# Lab Notes: A Nanobody Against a DUF507 Protein from Nitrospirota

A tyrosine in a short loop between two helices is the most distinctive feature of this site. It offers a broad aromatic face among methionines, with lysines further along the helix. The target is a DUF507 domain-containing protein from Nitrospirota, and the binder is a nanobody. All structures and binding outcomes here are computed by a model that scores the interface; none is a laboratory measurement.

Target sequence: MRLAKERVHHMAESVIARLHELGYLEVTGDRKALRDSLEQTMTEELAVEDRLNAEVRRMMQPYERQIEQGQVDYQKMFTMIKQKLVRERGIIL

Starting binder sequence: QVKLQESGGGLVQPGESLTLSCAVSVRVSDIDVMGWYRQAPGKQREMVASIQDADYINYLDSVKGRFTVSRDNTKNTVKLQMNSLKPEDTAIYYCNAYKVTSTEIVQYWGQGTQVTVSS

Structure prediction before any mutation:
Amino acid sequence: MRLAKERVHHMAESVIARLHELGYLEVTGDRKALRDSLEQTMTEELAVEDRLNAEVRRMMQPYERQIEQGQVDYQKMFTMIKQKLVRERGIIL
Amino acid sequence: QVKLQESGGGLVQPGESLTLSCAVSVRVSDIDVMGWYRQAPGKQREMVASIQDADYINYLDSVKGRFTVSRDNTKNTVKLQMNSLKPEDTAIYYCNAYKVTSTEIVQYWGQGTQVTVSS
């Protein structure tokens, strides 16, 4: 599930603030650049499933006619491909 | 490269049974979806039965209860048991397989075996 951009932004700010409060983090450079970098990394990680789903849909495109004719069950094939890619690539969902 | 070879077709009378067999050149467990299709003269090819892993089996509505698909991993074959055959089941029957790679789905077909149910 994809989180809203504002929520990811607040999570990134909260993580930085908490690490600083606990003494695990000292920021000697641009604090905004650090927050923006963390936010971007979190956004990319949370989007992994969306990109995986898009890739599975792309792989299935050549079989649209077979799916429409009932020769292949779309949801079963989608799930099987997705799980195979998750295992082969070591993806954490 | 996967190769599929059907056998077991023939001429039968209505109500009789046939067992089709499909020999697979790789381990059956390396194939993601196996199935049987048929094509009667002048008609479109249609799925008769599909078997994925142990938990998914699907049938054409008109053959449900009469046909049974199964995998035999020890003999490296896929079978279609056809009971209570009707003249409308007359067709060339094809074994079909799908293998998912890291980038695409690859589909394989056998040469087909004729099933004729006398009218």

Binder residues are numbered sequentially along the chain shown. The tyrosine is the target's Tyr63. In the starting model, three residues of the binder's CDR3 lie against it: Tyr98, Ile105 and Gln107. Ile105 also reaches the target's Met59, Met60 and Ile81. In CDR1, the binder's Asp32 forms a salt bridge with the target's Lys84, and the framework residue Tyr37 hydrogen-bonds to the backbone of the target's Gln71.

## 1. Y56L/S102G

Tyr56, in the binder's CDR2, has no steady contact with the target. Ser102, in CDR3, hydrogen-bonds through its backbone to the target's Arg89.

The Y56L/S102G variant is set against the starting design, and its predicted binding is found to be inferior. The starting design stays in place.

The model settles on no reliable placement for the variant, so there are no new contacts to read. Glycine keeps a backbone but makes the chain more flexible, which may weaken the hold on Arg89; the old contacts alone do not explain the result.

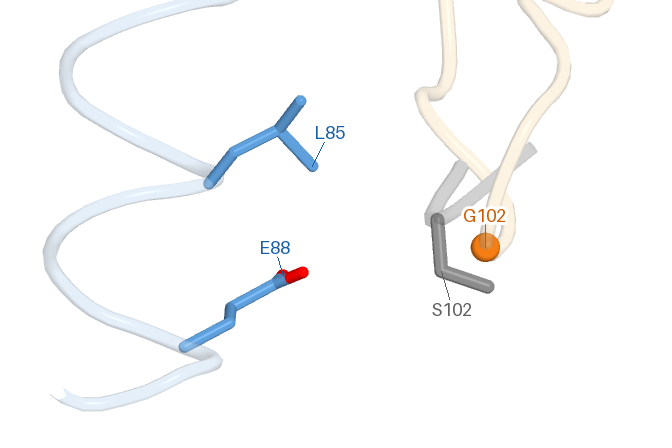
S102G in close-up, with the old side chain in gray, the new one in orange and the target's Leu85 and Glu88 in blue. Throughout, dashed lines are the polar contacts of just the one model drawn; the discussion ignores those that don't recur across predictions.

## 2. V33L/I105V

Val33, in the binder's CDR1, only grazes the target's Met77 and Met80. Ile105 sits among the target's Met59, Met60, Tyr63 and Ile81, with a backbone hydrogen bond to Tyr63.

Introduced into this binder, V33L/I105V is predicted to be an improvement for binding. Both replacements are carried forward in the new best design so far.

Leu33 now lies firmly against Met80, probably because its side chain is longer. Val105 gives up Met60 but keeps its other contacts, including the backbone bond. Nearby, the binder's Gln107 gains a backbone hydrogen bond to Tyr63 and a side-chain one to the target's Gln66. The two replacements are not separated here.

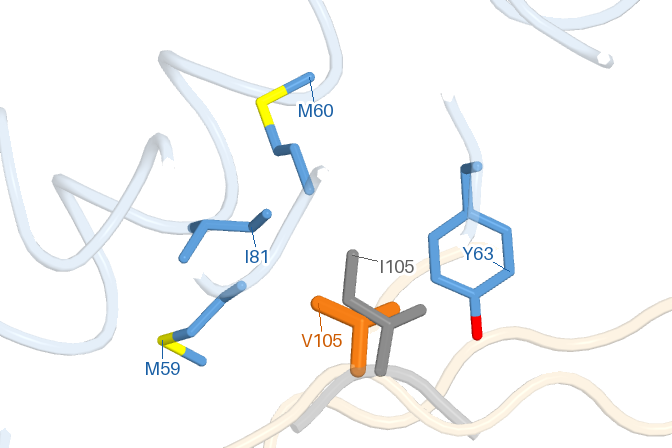
I105V in close-up, with the target's Met59, Met60, Tyr63 and Ile81.

## 3. N58L/Y98V

Asn58, in the binder's CDR2, hydrogen-bonds to the target's Lys76 and rests against it. Tyr98, in CDR3, lies against the target's Tyr63 and Met77 and hydrogen-bonds to Gln66.

The interaction between the target and the N58L/Y98V variant is predicted to suffer. The best design so far is unchanged.

Leu58 merely brushes the target's Asp73, and Val98 has no steady contact at all. Two anchors are gone at once. Valine is probably too small to replace the tyrosine ring, while leucine cannot hydrogen-bond to Lys76 through its side chain.

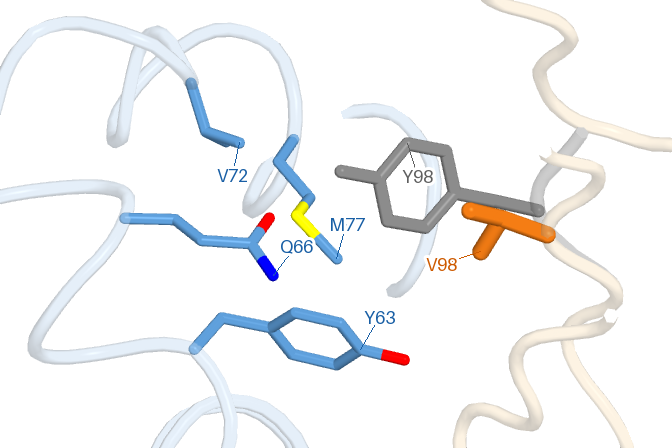
Y98V in close-up, with the target's Tyr63, Gln66, Val72 and Met77.

## 4. L33V/S102D

Leu33 lies against the target's Met80. Ser102 still holds the target's Arg89 through its backbone.

Introduced into the binder, L33V/S102D gives a predicted affinity that is compromised. Neither replacement is kept.

Val33 still touches Met80, and Asp102 keeps the backbone bond to Arg89. However, Asp102 also brings a negative charge close to the target's Glu88, and that repulsion is a plausible cost. The binder's Gln107 loses its hydrogen bond to Gln66 as well, so the decline cannot be assigned to one replacement.

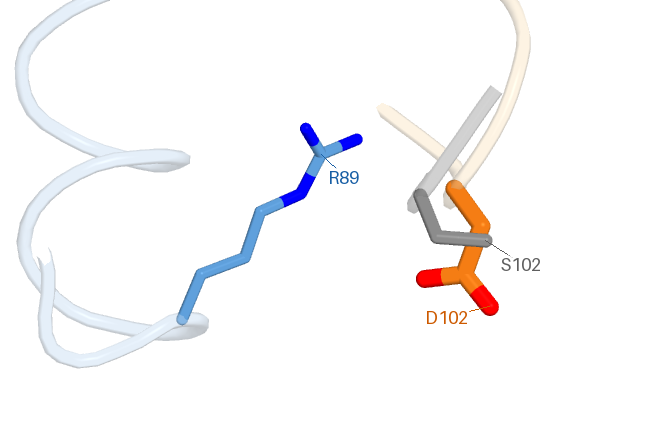
S102D in close-up, with the target's Arg89.

## 5. N58E/Q107V

Asn58 again starts with its hydrogen bond and packing at the target's Lys76. Gln107, late in CDR3, rests on Tyr63, bonds to it through the backbone, and reaches the target's Gln66 with its side chain.

Set against the best design so far, the N58E/Q107V variant is predicted to bind less well. The earlier design is retained.

Glu58 does form a salt bridge with Lys76. Val107 keeps both contacts with Tyr63 but loses Gln66, as expected of a side chain that cannot hydrogen-bond. Elsewhere, the binder's Asp32 and Gln52 lose contact with Met80, and Arg45 loses its backbone bond to Gln71. The new charge pair does not make up for these losses in the prediction.

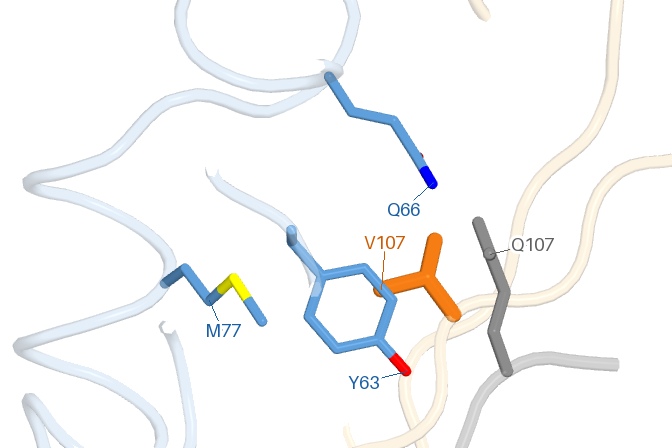
Q107V in close-up, with the target's Tyr63, Gln66 and Met77.

## 6. Y98H/T101V

Tyr98 is in contact with the target's Tyr63, Met77 and Gln66. Thr101, also in CDR3, makes only light contact with the target's Met59 and Leu85.

Introduced into this binder, Y98H/T101V is predicted to be a severe setback for binding. The best design so far stands.

No trustworthy placement emerges, so the fate of the old contacts is unknown. Histidine is aromatic but smaller and more polar than tyrosine, which may suit the surface of Tyr63 and Met77 poorly. T101V could also contribute.

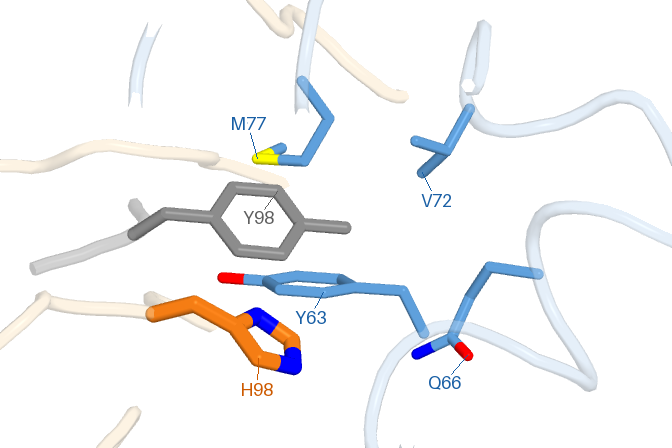
Y98H in close-up, with the target's Tyr63, Gln66, Val72 and Met77.

## 7. L33A/E104R

Leu33 covers the target's Met80. Glu104, in CDR3, lightly touches the target's Met59.

The interaction between the target and the L33A/E104R variant is predicted to suffer greatly. Both replacements are dropped.

The model cannot place this variant with confidence. Alanine is much shorter than leucine and probably leaves Met80 poorly covered, but E104R also reverses a charge, and the pair gives no way to divide the blame.

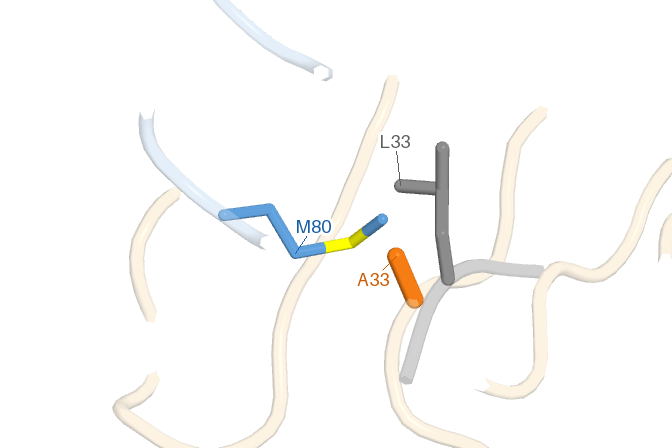
L33A in close-up, with the target's Met80.

## 8. D32T/V100R

Asp32 forms a salt bridge with the target's Lys84 and also rests on Met80. Val100, in CDR3, lies against the target's Ile81 and Lys84, with a backbone hydrogen bond to Lys84.

Introduced into the binder, D32T/V100R gives a predicted affinity that is badly compromised. The best design so far is kept.

The modelled position is too uncertain to yield contacts. The likely problem is charge: one replacement removes the negative partner of Lys84, and the other adds a positive side chain where the binder already meets that lysine.

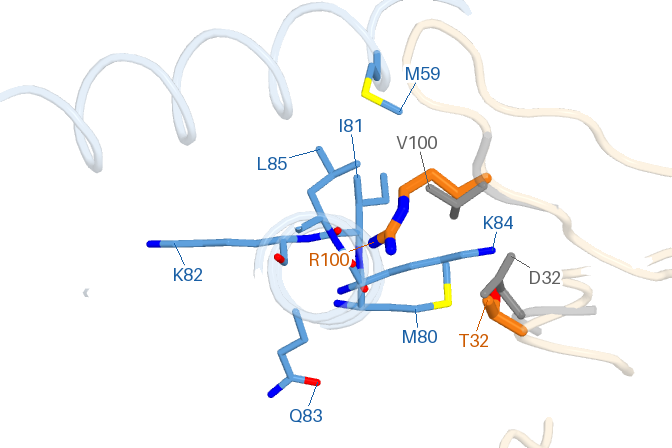
D32T and V100R, with the variant laid onto the earlier design's pose and the target's Met59, Met80, Ile81, Lys82, Gln83, Lys84 and Leu85 drawn.

## 9. Y98R/S102G

Tyr98 begins against Tyr63 and Met77, hydrogen-bonded to Gln66. Ser102 begins with its backbone bond to Arg89.

The Y98R/S102G variant is set against the best design so far, and its predicted binding is found to be far inferior. Nothing is carried forward.

Once more there is no dependable pose. Arginine puts a positive charge in place of an aromatic ring beside Met77, a probable mismatch. S102G was also part of an earlier losing pair, so its share remains open.

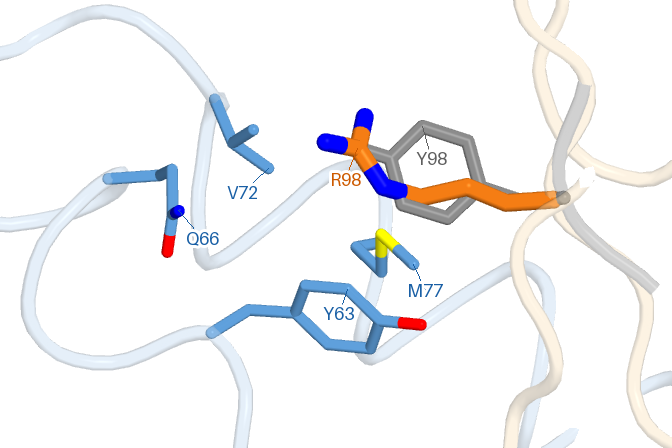
Y98R in close-up, with the target's Tyr63, Gln66, Val72 and Met77.

## 10. N58Y/T101Y

Asn58 contacts the target's Lys76 by hydrogen bond and packing. Thr101 only skims Met59 and Leu85.

Introduced into this binder, N58Y/T101Y is predicted to be a setback for binding. The best design so far does not change.

Tyr58 leaves Lys76 and settles on the target's Gly70 and Gln71, while Tyr101 touches no more than Thr101 did. The whole pose shifts. The binder's Ser50 and Gln52 gain hydrogen bonds to the target's backbone, but Leu33 loses Met80 and Tyr37 loses its bond to the backbone of Gln71. The bulk of the new tyrosines may force this exchange.

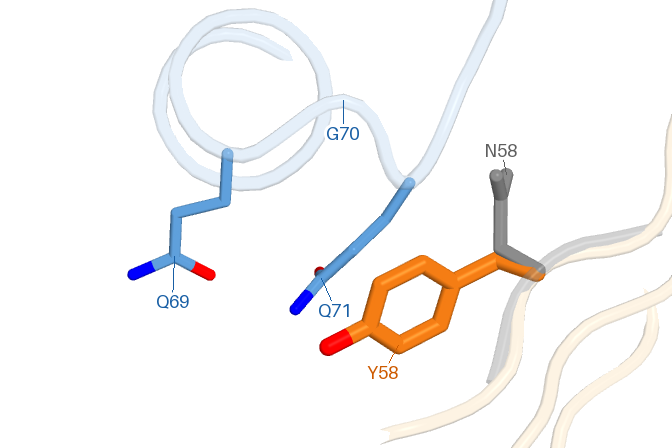
N58Y in close-up, with the old binder laid onto the new pose and the target's Gln69, Gly70 and Gln71 drawn.

## 11. T103R/V105R

Thr103, in CDR3, slightly touches the target's Met59. Val105 is packed among Met59, Tyr63 and Ile81 and bonds to Tyr63 through its backbone.

The interaction between the target and the T103R/V105R variant is predicted to suffer heavily. Both replacements are left behind.

The model offers no firm placement. Val105 occupies a largely greasy patch, and a long, charged arginine is probably unwelcome there. T103R adds a second positive charge nearby, so the effect is not isolated.

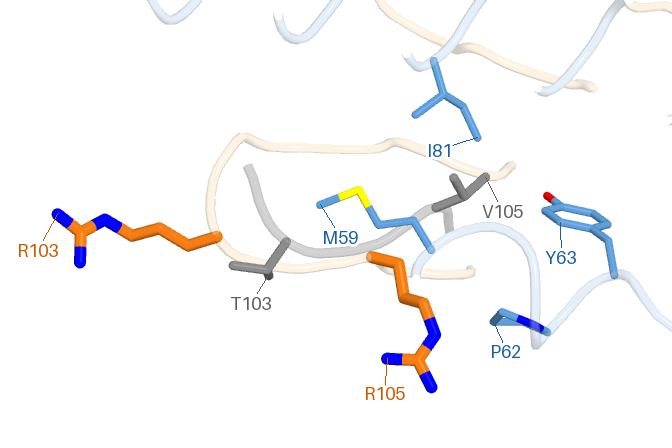
V105R and T103R in close-up, with the target's Met59, Pro62, Tyr63 and Ile81.

## 12. Y98E/T103L

Tyr98 supplies its ring to Tyr63 and Met77 and a hydrogen bond to Gln66. Thr103 has only a faint contact with Met59.

Introduced into the binder, Y98E/T103L gives a predicted affinity that is severely compromised. The best design so far remains in use.

The pose is again unreliable. Glutamate has no ring and carries a negative charge, which likely makes it a poor neighbor for Met77. T103L is an untested partner in the loss.

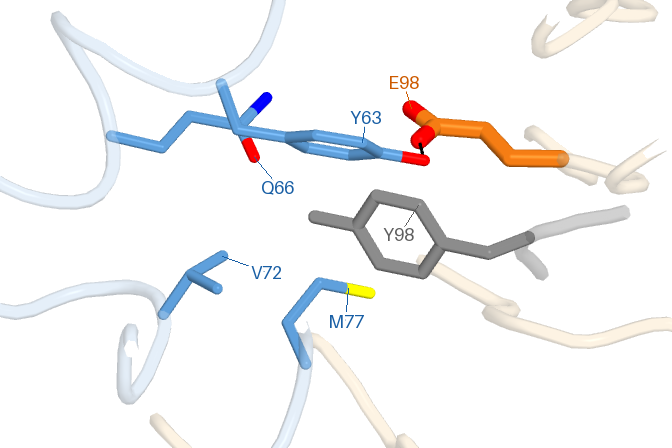
Y98E in close-up, with the target's Tyr63, Gln66, Val72 and Met77.

## 13. D32Y/Y98L

Asp32 pairs with the target's Lys84 and touches Met80. Tyr98 holds Tyr63, Met77 and Gln66.

Against the best design so far, the D32Y/Y98L variant is predicted to be a much poorer binder. Neither replacement is adopted.

No new contacts can be read with confidence. Tyrosine cannot supply the negative charge that Lys84 had as a partner, and leucine is greasy but lacks an aromatic ring. Either loss might account for the outcome.

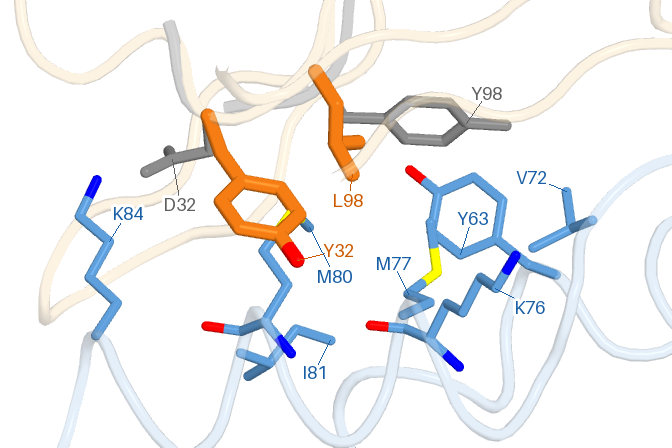
D32Y and Y98L, with the variant laid onto the earlier design's pose and the target's Tyr63, Val72, Lys76, Met77, Met80, Ile81 and Lys84 drawn.

## 14. V100I/V106L

Val100 rests against the target's Ile81 and Lys84 and holds Lys84 through its backbone. Val106, also in CDR3, just reaches Tyr63.

Introduced into this binder, V100I/V106L is predicted to be an improvement for binding. Both replacements enter the new best design so far.

Ile100 keeps every contact of Val100 and adds Met80, plausibly because it is one carbon larger. Leu106 touches Tyr63 as lightly as before. Asp32 gives up its contact with Met80. The contacts point toward Ile100, but the pair was only tested together.

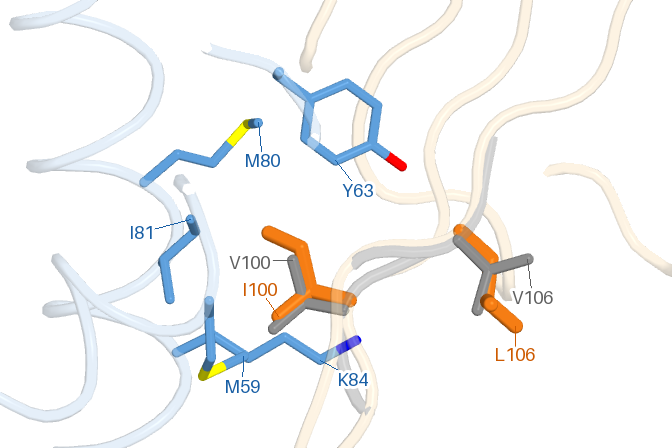
V100I and V106L in close-up, with the target's Met59, Tyr63, Met80, Ile81 and Lys84.

## 15. Q52D/Y98F

Gln52, in the binder's CDR2, lies on the target's Met80. In the current design, Tyr98 rests against Tyr63 and Met77, with no hydrogen bond to Gln66 now seen.

The interaction between the target and the Q52D/Y98F variant is predicted to benefit. It becomes the best design so far, with both replacements retained.

Asp52 exchanges Met80 for a salt bridge with the target's Lys76, a natural match of opposite charges. Phe98 keeps both of the ring's contacts without the hydroxyl group. How much each replacement contributes is unresolved.

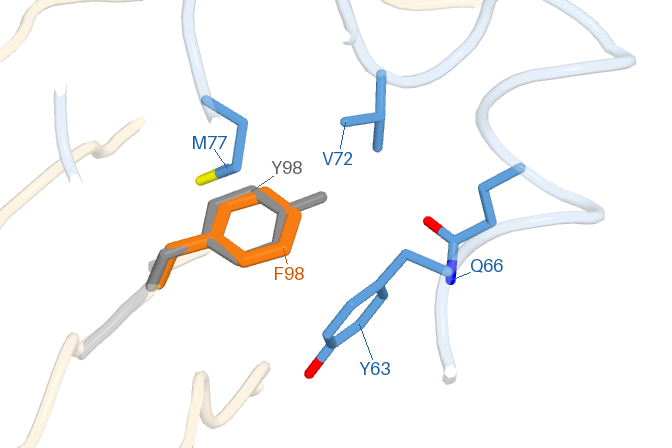
Y98F in close-up, with the target's Tyr63, Gln66, Val72 and Met77.

## 16. F98H/L106S

Phe98 lies against Tyr63 and Met77. Leu106 makes slight contact with Tyr63.

Introduced into the binder, F98H/L106S gives a predicted affinity that is strongly compromised. The best design so far holds its place.

His98 still meets both Tyr63 and Met77, and Ser106 still grazes Tyr63. Asp32 loses its packing on Lys84, and Val105 loses Met59. These changes look modest beside the size of the predicted drop, so contacts alone do not explain it; the greater polarity of both new side chains may matter.

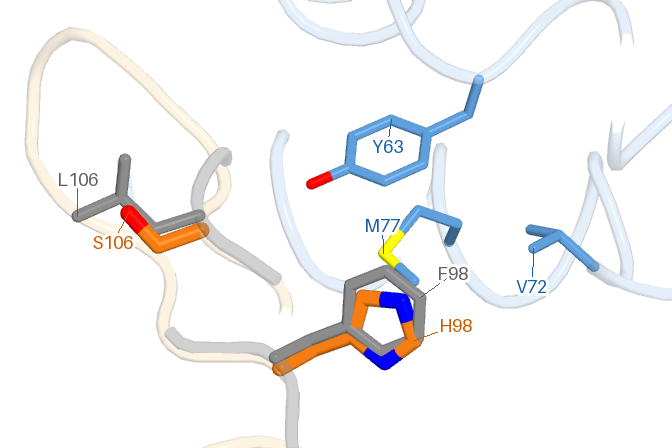
F98H and L106S in close-up, with the target's Tyr63, Val72 and Met77.

## 17. S102I/T103I

Ser102 bonds to Arg89 through its backbone. Thr103 now does the same with the target's Arg58.

The S102I/T103I variant is set against the best design so far, and its predicted binding is found to be indistinguishable. The earlier design is kept.

Ile102 retains the backbone bond and adds packing against Glu88. Ile103 loses the bond to Arg58 and only brushes Arg58 and Met59. The gain and the loss may roughly cancel.

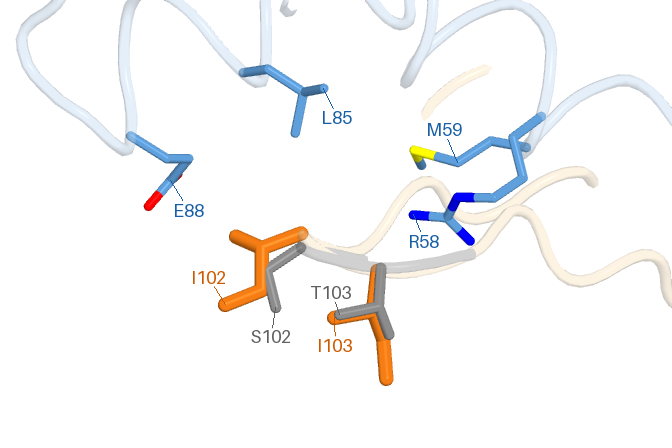
S102I and T103I in close-up, with the target's Arg58, Met59, Leu85 and Glu88.

## 18. I100L/E104V

Ile100 packs against Met80, Ile81 and Lys84, with its backbone bonded to Lys84. Glu104 has marginal contact with Met59.

Introduced into this binder, I100L/E104V is predicted to be a major setback for binding. Neither replacement is carried forward.

The model finds no secure pose. Leucine matches isoleucine in size but branches differently, which may disturb a close fit; E104V also removes a charge, so the cause stays uncertain.

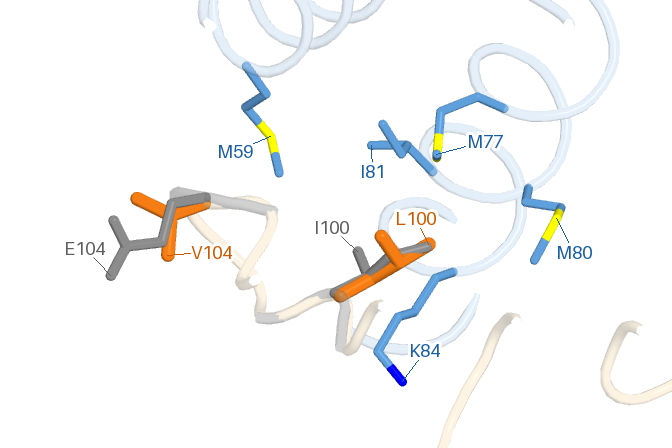
I100L and E104V in close-up, with the target's Met59, Met77, Met80, Ile81 and Lys84.

## The overall best design

The best design overall is the Q52D/Y98F variant, which also carries V33L, I105V, V100I and V106L. It is predicted to bind far better than the starting design, and its modelled interface is confident.

Final binder sequence: QVKLQESGGGLVQPGESLTLSCAVSVRVSDIDLMGWYRQAPGKQREMVASIDDADYINYLDSVKGRFTVSRDNTKNTVKLQMNSLKPEDTAIYYCNAFKITSTEVLQYWGQGTQVTVSS

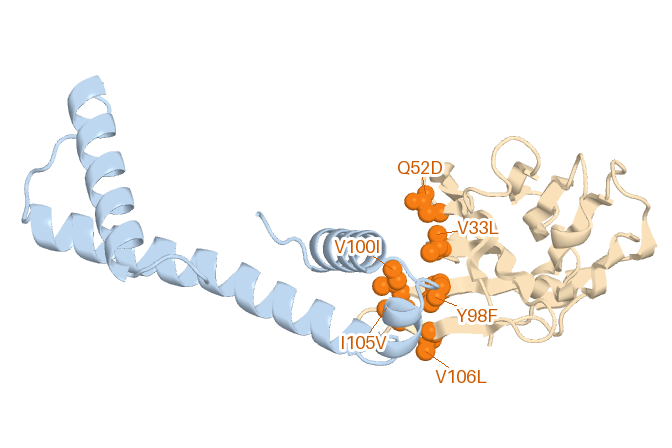
The whole final complex, with the target in pale blue, the binder in pale orange and the side chains that differ from the start shown as orange spheres.

## What this target wants from a binder

The predictions favor an aromatic, mostly greasy side chain at binder position 98, facing the target's Tyr63 and Met77. Tyrosine and phenylalanine both serve in leading designs. Valine, leucine, histidine, arginine and glutamate all appear in losing pairs, so the pattern is consistent even though no replacement was tested alone.

Around the target's Met80 and Ile81, the favored side chains are leucine at 33 and isoleucine at 100. At 105, a compact branched side chain fits beside Met59, Tyr63 and Ile81. Arginine at 100 or 105 is best avoided, with the caution that each was tested alongside another replacement.

The target's lysines favor acidic partners: Asp32 for Lys84 and Asp52 for Lys76. Placement still matters, since Glu58 also reached Lys76 but in a losing pair. Near the target's Glu88, a further negative charge at 102 looks unhelpful.

Finally, CDR3 depends on its backbone as well as its side chains. Positions 100, 102, 103, 105 and 107 all make backbone hydrogen bonds in the final model. Glycine at 102 appears only in losing pairs, while isoleucine there was tolerated alongside T103I. Gln107 is worth keeping for its added side-chain bond to Gln66.